Mutations in a minibinder against a Neisseriaceae FeoA-like protein

The target is a ferrous iron transporter FeoA-like domain-containing protein from Neisseriaceae.

Target sequence: MSAITLNQLEKNQVYQIQEIAPSAEFGELDWSVTQRLQDLGFVRGQTVEIVARGVFGVGPYAVRLGNLSQFSLRRAEAQKVLCVAVQAA

Starting binder, the first template: DEEALEKFRELMAKFAEIFGLPKEEAEEIIEKFEKLLEEGKEKEVEENLEDMVEFLKAMAKRQLDYAEVAKKLEKAKSKLEQIKILIEAFAAQ

Modelled complex:
């Protein structure tokens, strides 16, 4: 299965988070962005759903986790979250 | 439509302030709206405005008294008016 970034998900379809990847876009702050996402619940195994796609393809994105928490993520943050489709395996 | 573009710019300034959107991302959104209008791609404009409406509704349902907002949205005549109503509701917080 190929992982895709959170900003590329089909709306209203459940995916599973595989990992939070490093990003050059945040430079030295990348580790803190990763930590904050993990603190919010964006961790391996968590389910995730896009509630609203990025505004004009840019962002932000309305994102819901399997614990029903909902967040607004910017495009650069969403691009760090690698997801796989949830299918019967 | 120059009037729609000017209105959209005003709404985007407020939107970016409310949701903490970096200036460069807000400008990118405005550029895409302007380009689609210039190219006459009305269906794509409507689709993208609907995405923005859906984002705002998703956030409003969690953060605002949505019953009053929903009443105003029923009377809206366009997606830009819906966006204005939603942004004004967030600004009143």
């Amino acid at each position: 299965m190929s992982a895709i970034t959170l900003n590329q998900l089909e709306k209203n379809q459940v995916y599973q988070i595989q990992e939070i990847a490093p990003s050059a876009e945040f430079g030295e702050l990348d580790w803190s962005v990763t930590q904050r996402l993990q603190d919010l619940g964006f961790v391996r195994g968590q389910t995730v759903e896009i509630v609203a796609r990025g505004v004009f393809g840019v962002g932000p994105y309305a994102v819901r986790l399997g614990n029903l928490s909902q967040f607004s993520l910017r495009r650069a943050e969403a691009q760090k979250v690698l997801c796989v489709a949830v299918q019967a395996a | 439509d120059e009037e729609a573009l000017e209105k959209f710019r005003e709404l985007m300034a407020k939107f970016a302030e409310i949701f903490g959107l970096p200036k460069e991302e807000a400008e990118e959104i405005i550029e895409k709206f302007e380009k689609l209008l210039e190219e006459g791609k009305e269906k794509e404009v409507e689709e993208n405005l609907e995405d923005m409406v859906e984002f705002l509704k998703a956030m409003a349902k969690r953060q605002l008294d949505y019953a009053e907002v929903a009443k105003k949205l029923e009377k809206a005549k366009s997606k830009l008016e819906q966006i204005k109503i939603l942004i004004e509701a967030f600004a009143a917080q």

All structures and binding effects here are computed predictions, not experimental findings.

Mutant 1. Should the binder carry Phe8Tyr and Phe55Tyr, its affinity is predicted to fall sharply. Binder Phe8, in helix 1, packs against target Phe56, whereas tyrosine only grazes target Val55. In helix 3, binder Tyr55 keeps most of the phenylalanine's packing and hydrogen-bonds to target Ser72, but loses target Val55. Added hydroxyls may suit these largely nonpolar sites poorly. The template is unchanged.

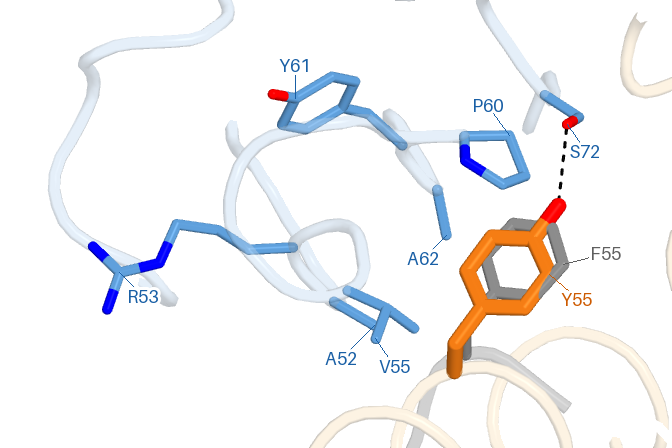
Phe55Tyr near target Val55, Pro60, Tyr61 and Ser72, with the old side chain gray, the new one orange and target residues blue. Each close-up shows one of several predicted models, with close polar atoms joined by dashes; only those that persist from model to model count as bonds in the text.

Mutant 2. The Arg62Val/Gln63Leu variant is modelled as an improved binder. Binder Arg62, in helix 3, hydrogen-bonds to the backbone of target Leu68 but lies near the like charge of target Arg64. Valine gives up that bond and still packs on target Gln70, so relief of repulsion may explain the gain. Binder position 63 makes no steady contact either way, and binder Met59 now reaches target Phe71. Both mutations enter the template.

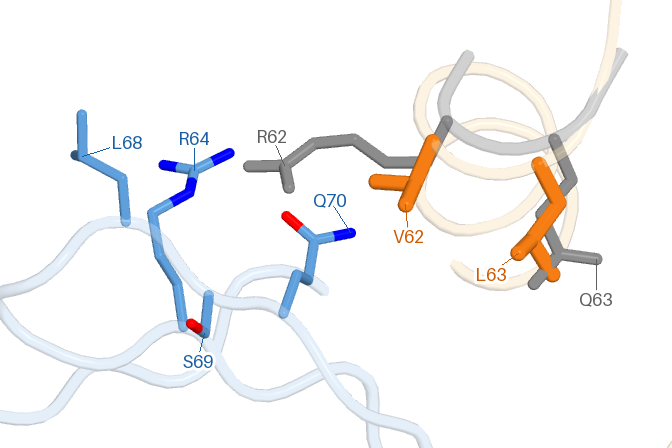
Arg62Val and Gln63Leu with target Arg64, Leu68 and Gln70.

Mutant 3. If Asn48Met and Asp51Glu are applied to helix 3, predicted binding goes down steeply. Binder Met48 adds target Val55 to its contact with Phe56, while binder Glu51 trades a salt bridge with target Arg53 for a hydrogen bond to the Phe56 backbone. Binder Phe8, Ile29 and Phe33 all lose target Phe56, suggesting that the longer side chains unseat this ring. The template stands.

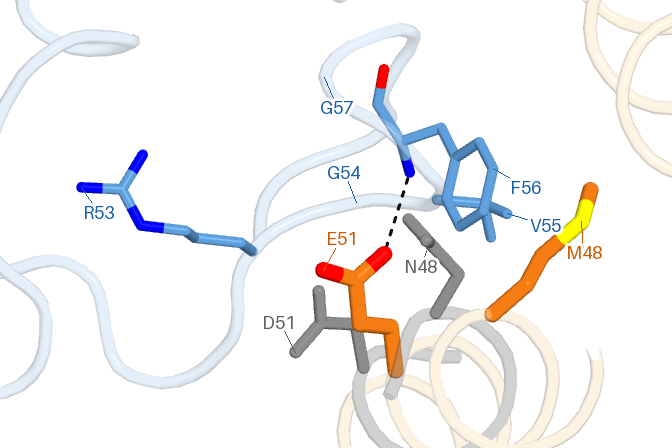
Asn48Met and Asp51Glu with target Arg53, Val55 and Phe56.

Mutant 4. Given Glu28Ala and Met59Gln, the binder is expected to bind worse. Binder Ala28, in helix 2, still touches target Val58 but cannot keep glutamate's salt bridge to target Arg75. Binder Gln59 only brushes target Phe71 and Ser72, where methionine packs. Either loss could contribute, and neither mutation is kept.

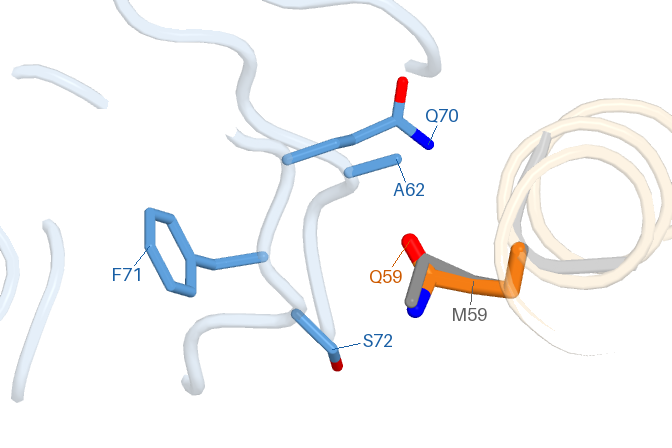
Met59Gln with target Gln70, Phe71 and Ser72.

Mutant 5. For the Phe15Val/Ala58Tyr variant, computed affinity falls relative to the template. Shortening binder residue 15, in helix 1, removes its packing on target Pro60. Binder Tyr58 hydrogen-bonds to target Gln70, as the alanine backbone does, and adds packing on target Val51, Ala62 and Gln70. However, binder Phe55 and Met59 lose target Val55 and Phe71, respectively, so the bulk may displace its neighbours. The template is retained.

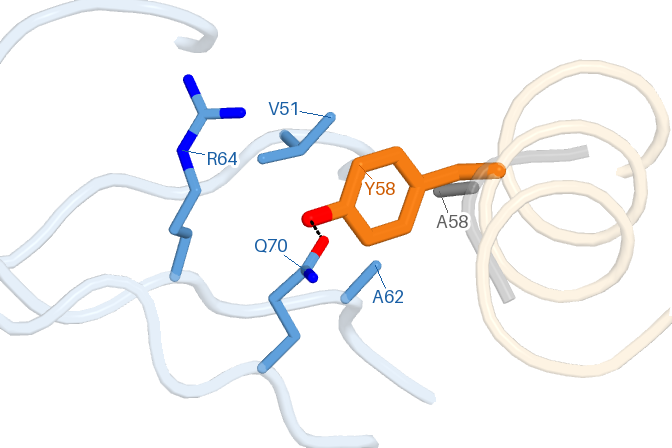
Ala58Tyr with target Val51, Ala62 and Gln70.

Mutant 6. With Ile29Gln and Phe33Leu in helix 2, the predicted binding outlook is strongly negative. Binder Ile29 lies against the target's nonpolar loop residues Val55, Phe56 and Val58, and polar glutamine lets go of Val58. Binder Leu33 still meets target Phe56, but binder Phe8, Leu21 and Glu25 lose their packing on the loop. The hydrophobic fit probably loosens, and the pair is dropped.

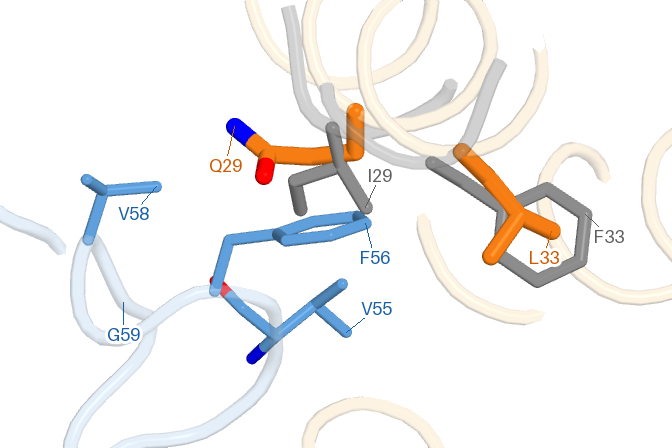
Ile29Gln and Phe33Leu with target Val55, Phe56 and Val58.

Mutant 7. Should the binder carry Ala58Asn and Val62Ala, its affinity is expected to fall. Binder Asn58 keeps the backbone hydrogen bond to target Gln70 and adds packing and a hydrogen bond at target Val51. Binder Ala62 touches target Gln70 as valine does. These contacts do not explain the decline. The template is unchanged.

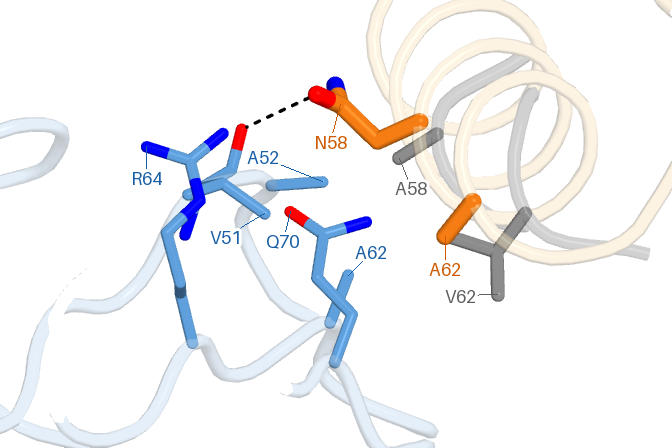
Ala58Asn and Val62Ala with target Val51 and Gln70.

Mutant 8. The Glu25Trp/Phe55Val variant is modelled as a severely compromised binder. Binder Trp25, in helix 2, extends from target Val58 to Gly59 and Pro60, hydrogen-bonding to the Gly59 backbone. Valine at binder position 55 reaches only target Ala52, vacating the ring's site across target Val55, Pro60, Tyr61, Ala62 and Ser72. Binder Glu28 also loses its salt bridge to target Arg75. These losses seem to outweigh the additions, and the template stands.

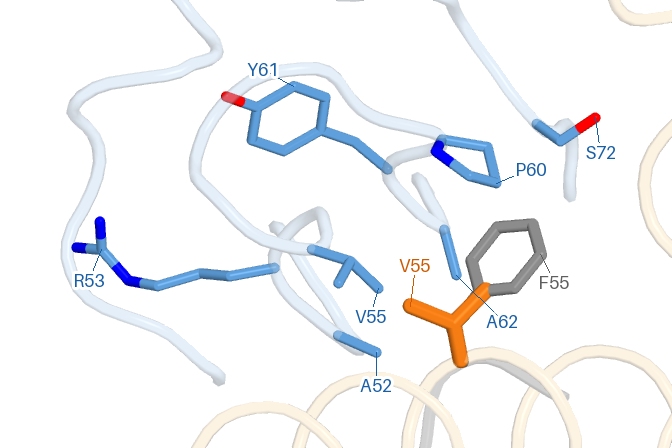
Phe55Val with target Ala52, Val55, Pro60, Tyr61, Ala62 and Ser72.

Mutant 9. If Asp51Tyr and Val62His are applied, binding is predicted to go down. Binder Tyr51 packs on target Arg53 without aspartate's salt bridge, while binder His62 stays on target Gln70. Binder Phe8 loses target Phe56, and binder Lys32 loses both target Val58 and its hydrogen bond to the Phe56 backbone. A shifted fit around the loop may be responsible. Neither mutation is kept.

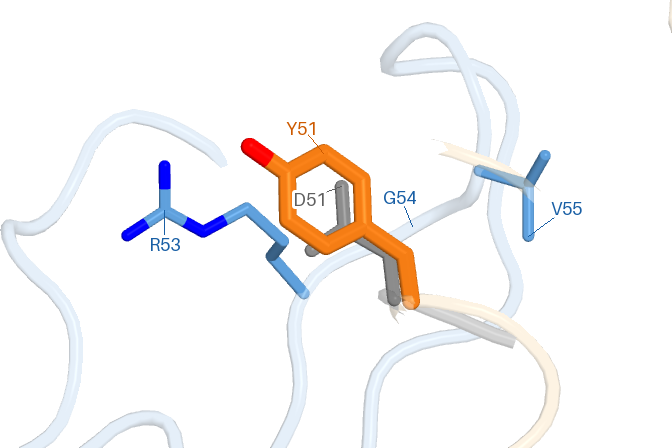
Asp51Tyr with target Arg53, Gly54 and Val55.

Mutant 10. Given Asp1Ser and Glu25Asp, the binder is predicted to bind better. Its first residue has no steady target contact in either form. Binder Asp25 keeps glutamate's packing on target Val58 and joins binder Glu28 in pairing with target Arg75, perhaps because the shorter acid is better placed. The bridge from binder Asp51 to target Arg53 disappears and so seems dispensable. This mutant becomes the template.

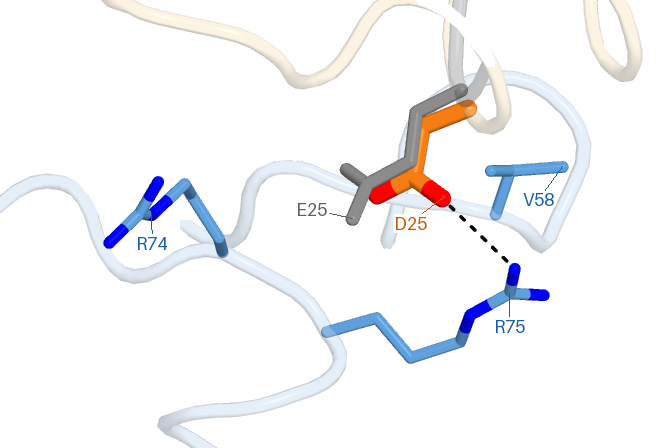
Glu25Asp with target Val58, Arg74 and Arg75.

Mutant 11. For the Met59Leu/Val62Thr variant, modelled affinity falls far below that of the template. Binder Leu59 loses methionine's packing on target Phe71 and Ser72, and like binder Thr62 it only skims target Gln70. This part of helix 3 appears to sit less snugly on the target strand, although the two effects cannot be separated. The template is retained.

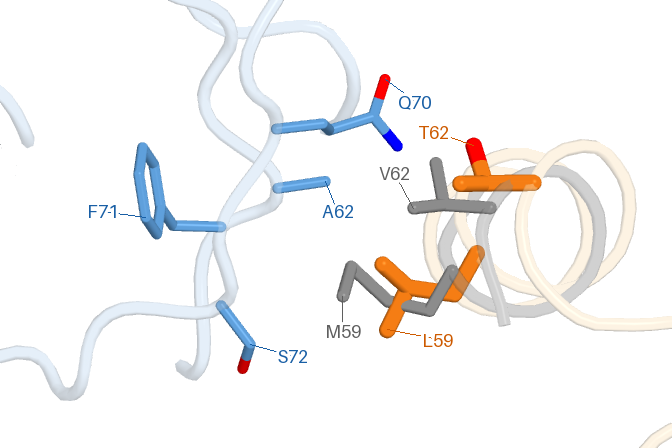
Met59Leu and Val62Thr with target Gln70, Phe71 and Ser72.

Mutant 12. With Phe8His and Phe15Leu, the computed binding outlook is negative. Binder Leu15 preserves the contact with target Pro60, but the smaller, more polar binder His8 no longer holds target Phe56. Binder Lys32 also slips off target Val58. As in mutant 1, reduced hydrophobic cover of the loop is a plausible cause. The pair is dropped.

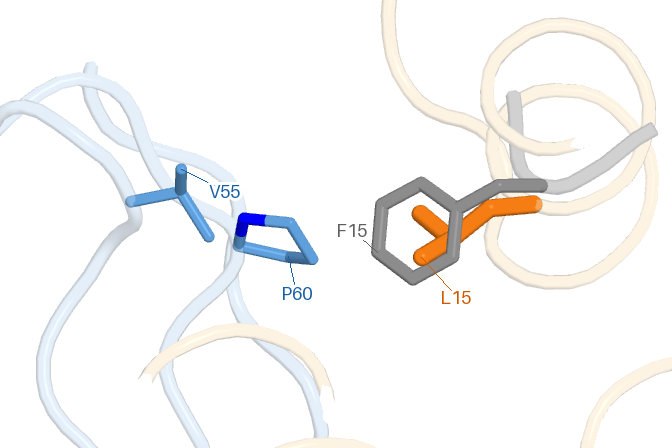
Phe15Leu with target Val55 and Pro60.

Mutant 13. Should the binder carry Ile29Trp and Met52Leu, its predicted affinity drops sharply. Binder Trp29 keeps isoleucine's contacts, adds target Pro60 and hydrogen-bonds to the backbone of target Gly59. Binder Leu52, in helix 3, packs on target Val55 as methionine does. The contacts leave the drop unexplained, though the large indole may strain the fit. The template stands.

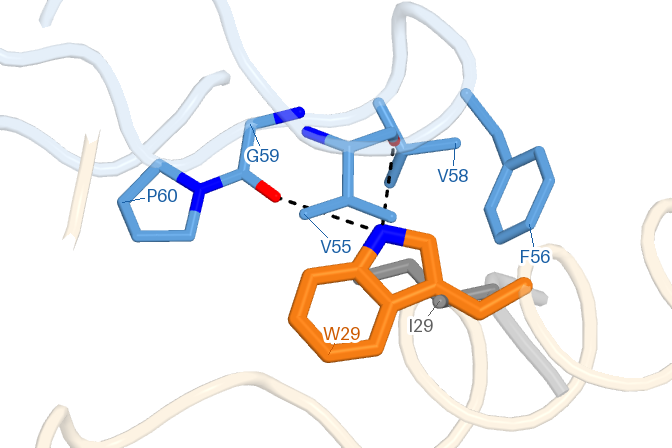
Ile29Trp with target Val55, Phe56, Val58, Gly59 and Pro60.

Mutant 14. The Glu54Asp/Phe55Ser variant is predicted to be a much weaker binder. Binder Asp54, in helix 3, preserves the template's salt bridge to target Lys11. Binder Ser55 abandons the ring's broad packing and scarcely reaches target Ala52, while binder Met59 and Val62 lose target Phe71 and Gln70, respectively. The missing ring is the likelier cause. Neither mutation is kept.

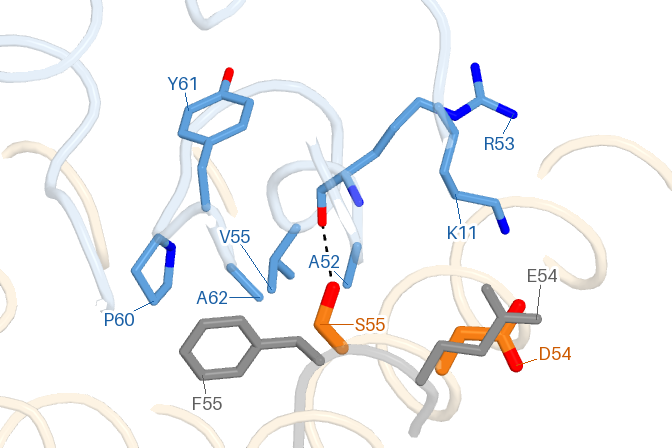
Glu54Asp and Phe55Ser with target Lys11, Ala52, Val55, Pro60 and Tyr61.

Mutant 15. If Lys32Val and Met59Ser are applied, predicted binding stays roughly flat. Binder Val32, in helix 2, still packs on target Phe56 but gives up lysine's hydrogen bond to that backbone and its contact with target Val58. Binder Ser59 merely brushes target Gln70. Unless the changes offset each other, neither original side chain is essential, which suggests that lost methionine packing alone does not explain mutants 4 and 11. The template is unchanged.

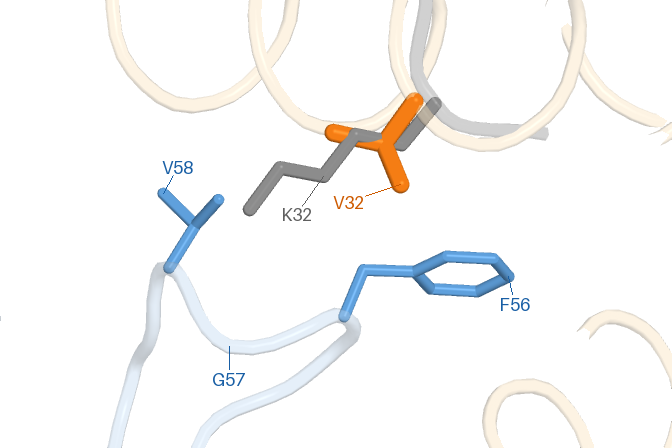
Lys32Val with target Phe56, Gly57 and Val58.

Mutant 16. Given Leu36Arg and Glu54Phe, the binder is expected to bind worse. Binder residue 36, in helix 2, only grazes target Phe56 in either form. Binder Phe54 replaces the salt bridge to target Lys11 with packing on Lys11 and Ala52. The lost charge pair, or the new charge beside a nonpolar ring, may account for the decline. The template is retained.

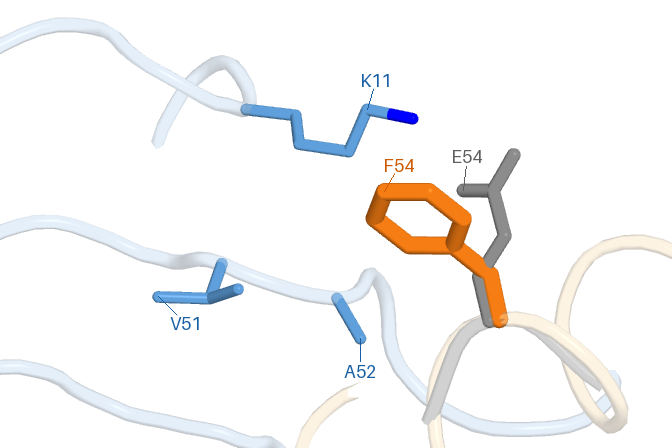
Glu54Phe with target Lys11, Val51 and Ala52.

The best design is mutant 10, which carries Asp1Ser, Glu25Asp, Arg62Val and Gln63Leu. It is predicted to bind better than the starting binder, with a confidently modelled interface.

Final sequence: SEEALEKFRELMAKFAEIFGLPKEDAEEIIEKFEKLLEEGKEKEVEENLEDMVEFLKAMAKVLLDYAEVAKKLEKAKSKLEQIKILIEAFAAQ

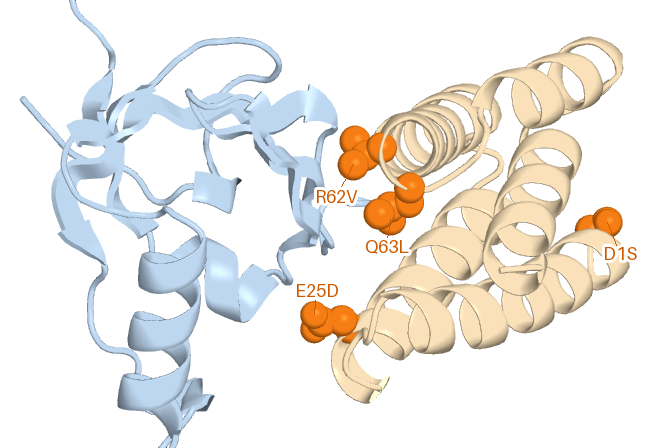
The final complex, with the target pale blue, the binder pale orange and side chains that differ from the start as orange spheres.

Every mutant pairs two changes, so preferences at single positions are inferred. The predictions favor a close hydrophobic fit around the target loop from Val55 to Pro60, supplied by binder Phe8, Phe15, Leu21, Ile29, Phe33, Leu49 and Met52. They especially favor binder Phe55, spanning that loop and the adjacent strands, and the medium-sized, nonpolar Ile29. Every mutant that replaces either fares far worse.

Around this core, the predictions favor acids at binder positions 25 and 28 facing target Arg75, with aspartate at 25, and an acid at 54 facing target Lys11. Near target Gln70, they favor alanine at binder position 58 and valine at 62. Binder positions 32 and 59 appear to allow some smaller side chains. The changes to avoid are positive charge near target Arg64, polar groups in the hydrophobic core, and bulk that adds contacts while dislodging the packing on target Phe56.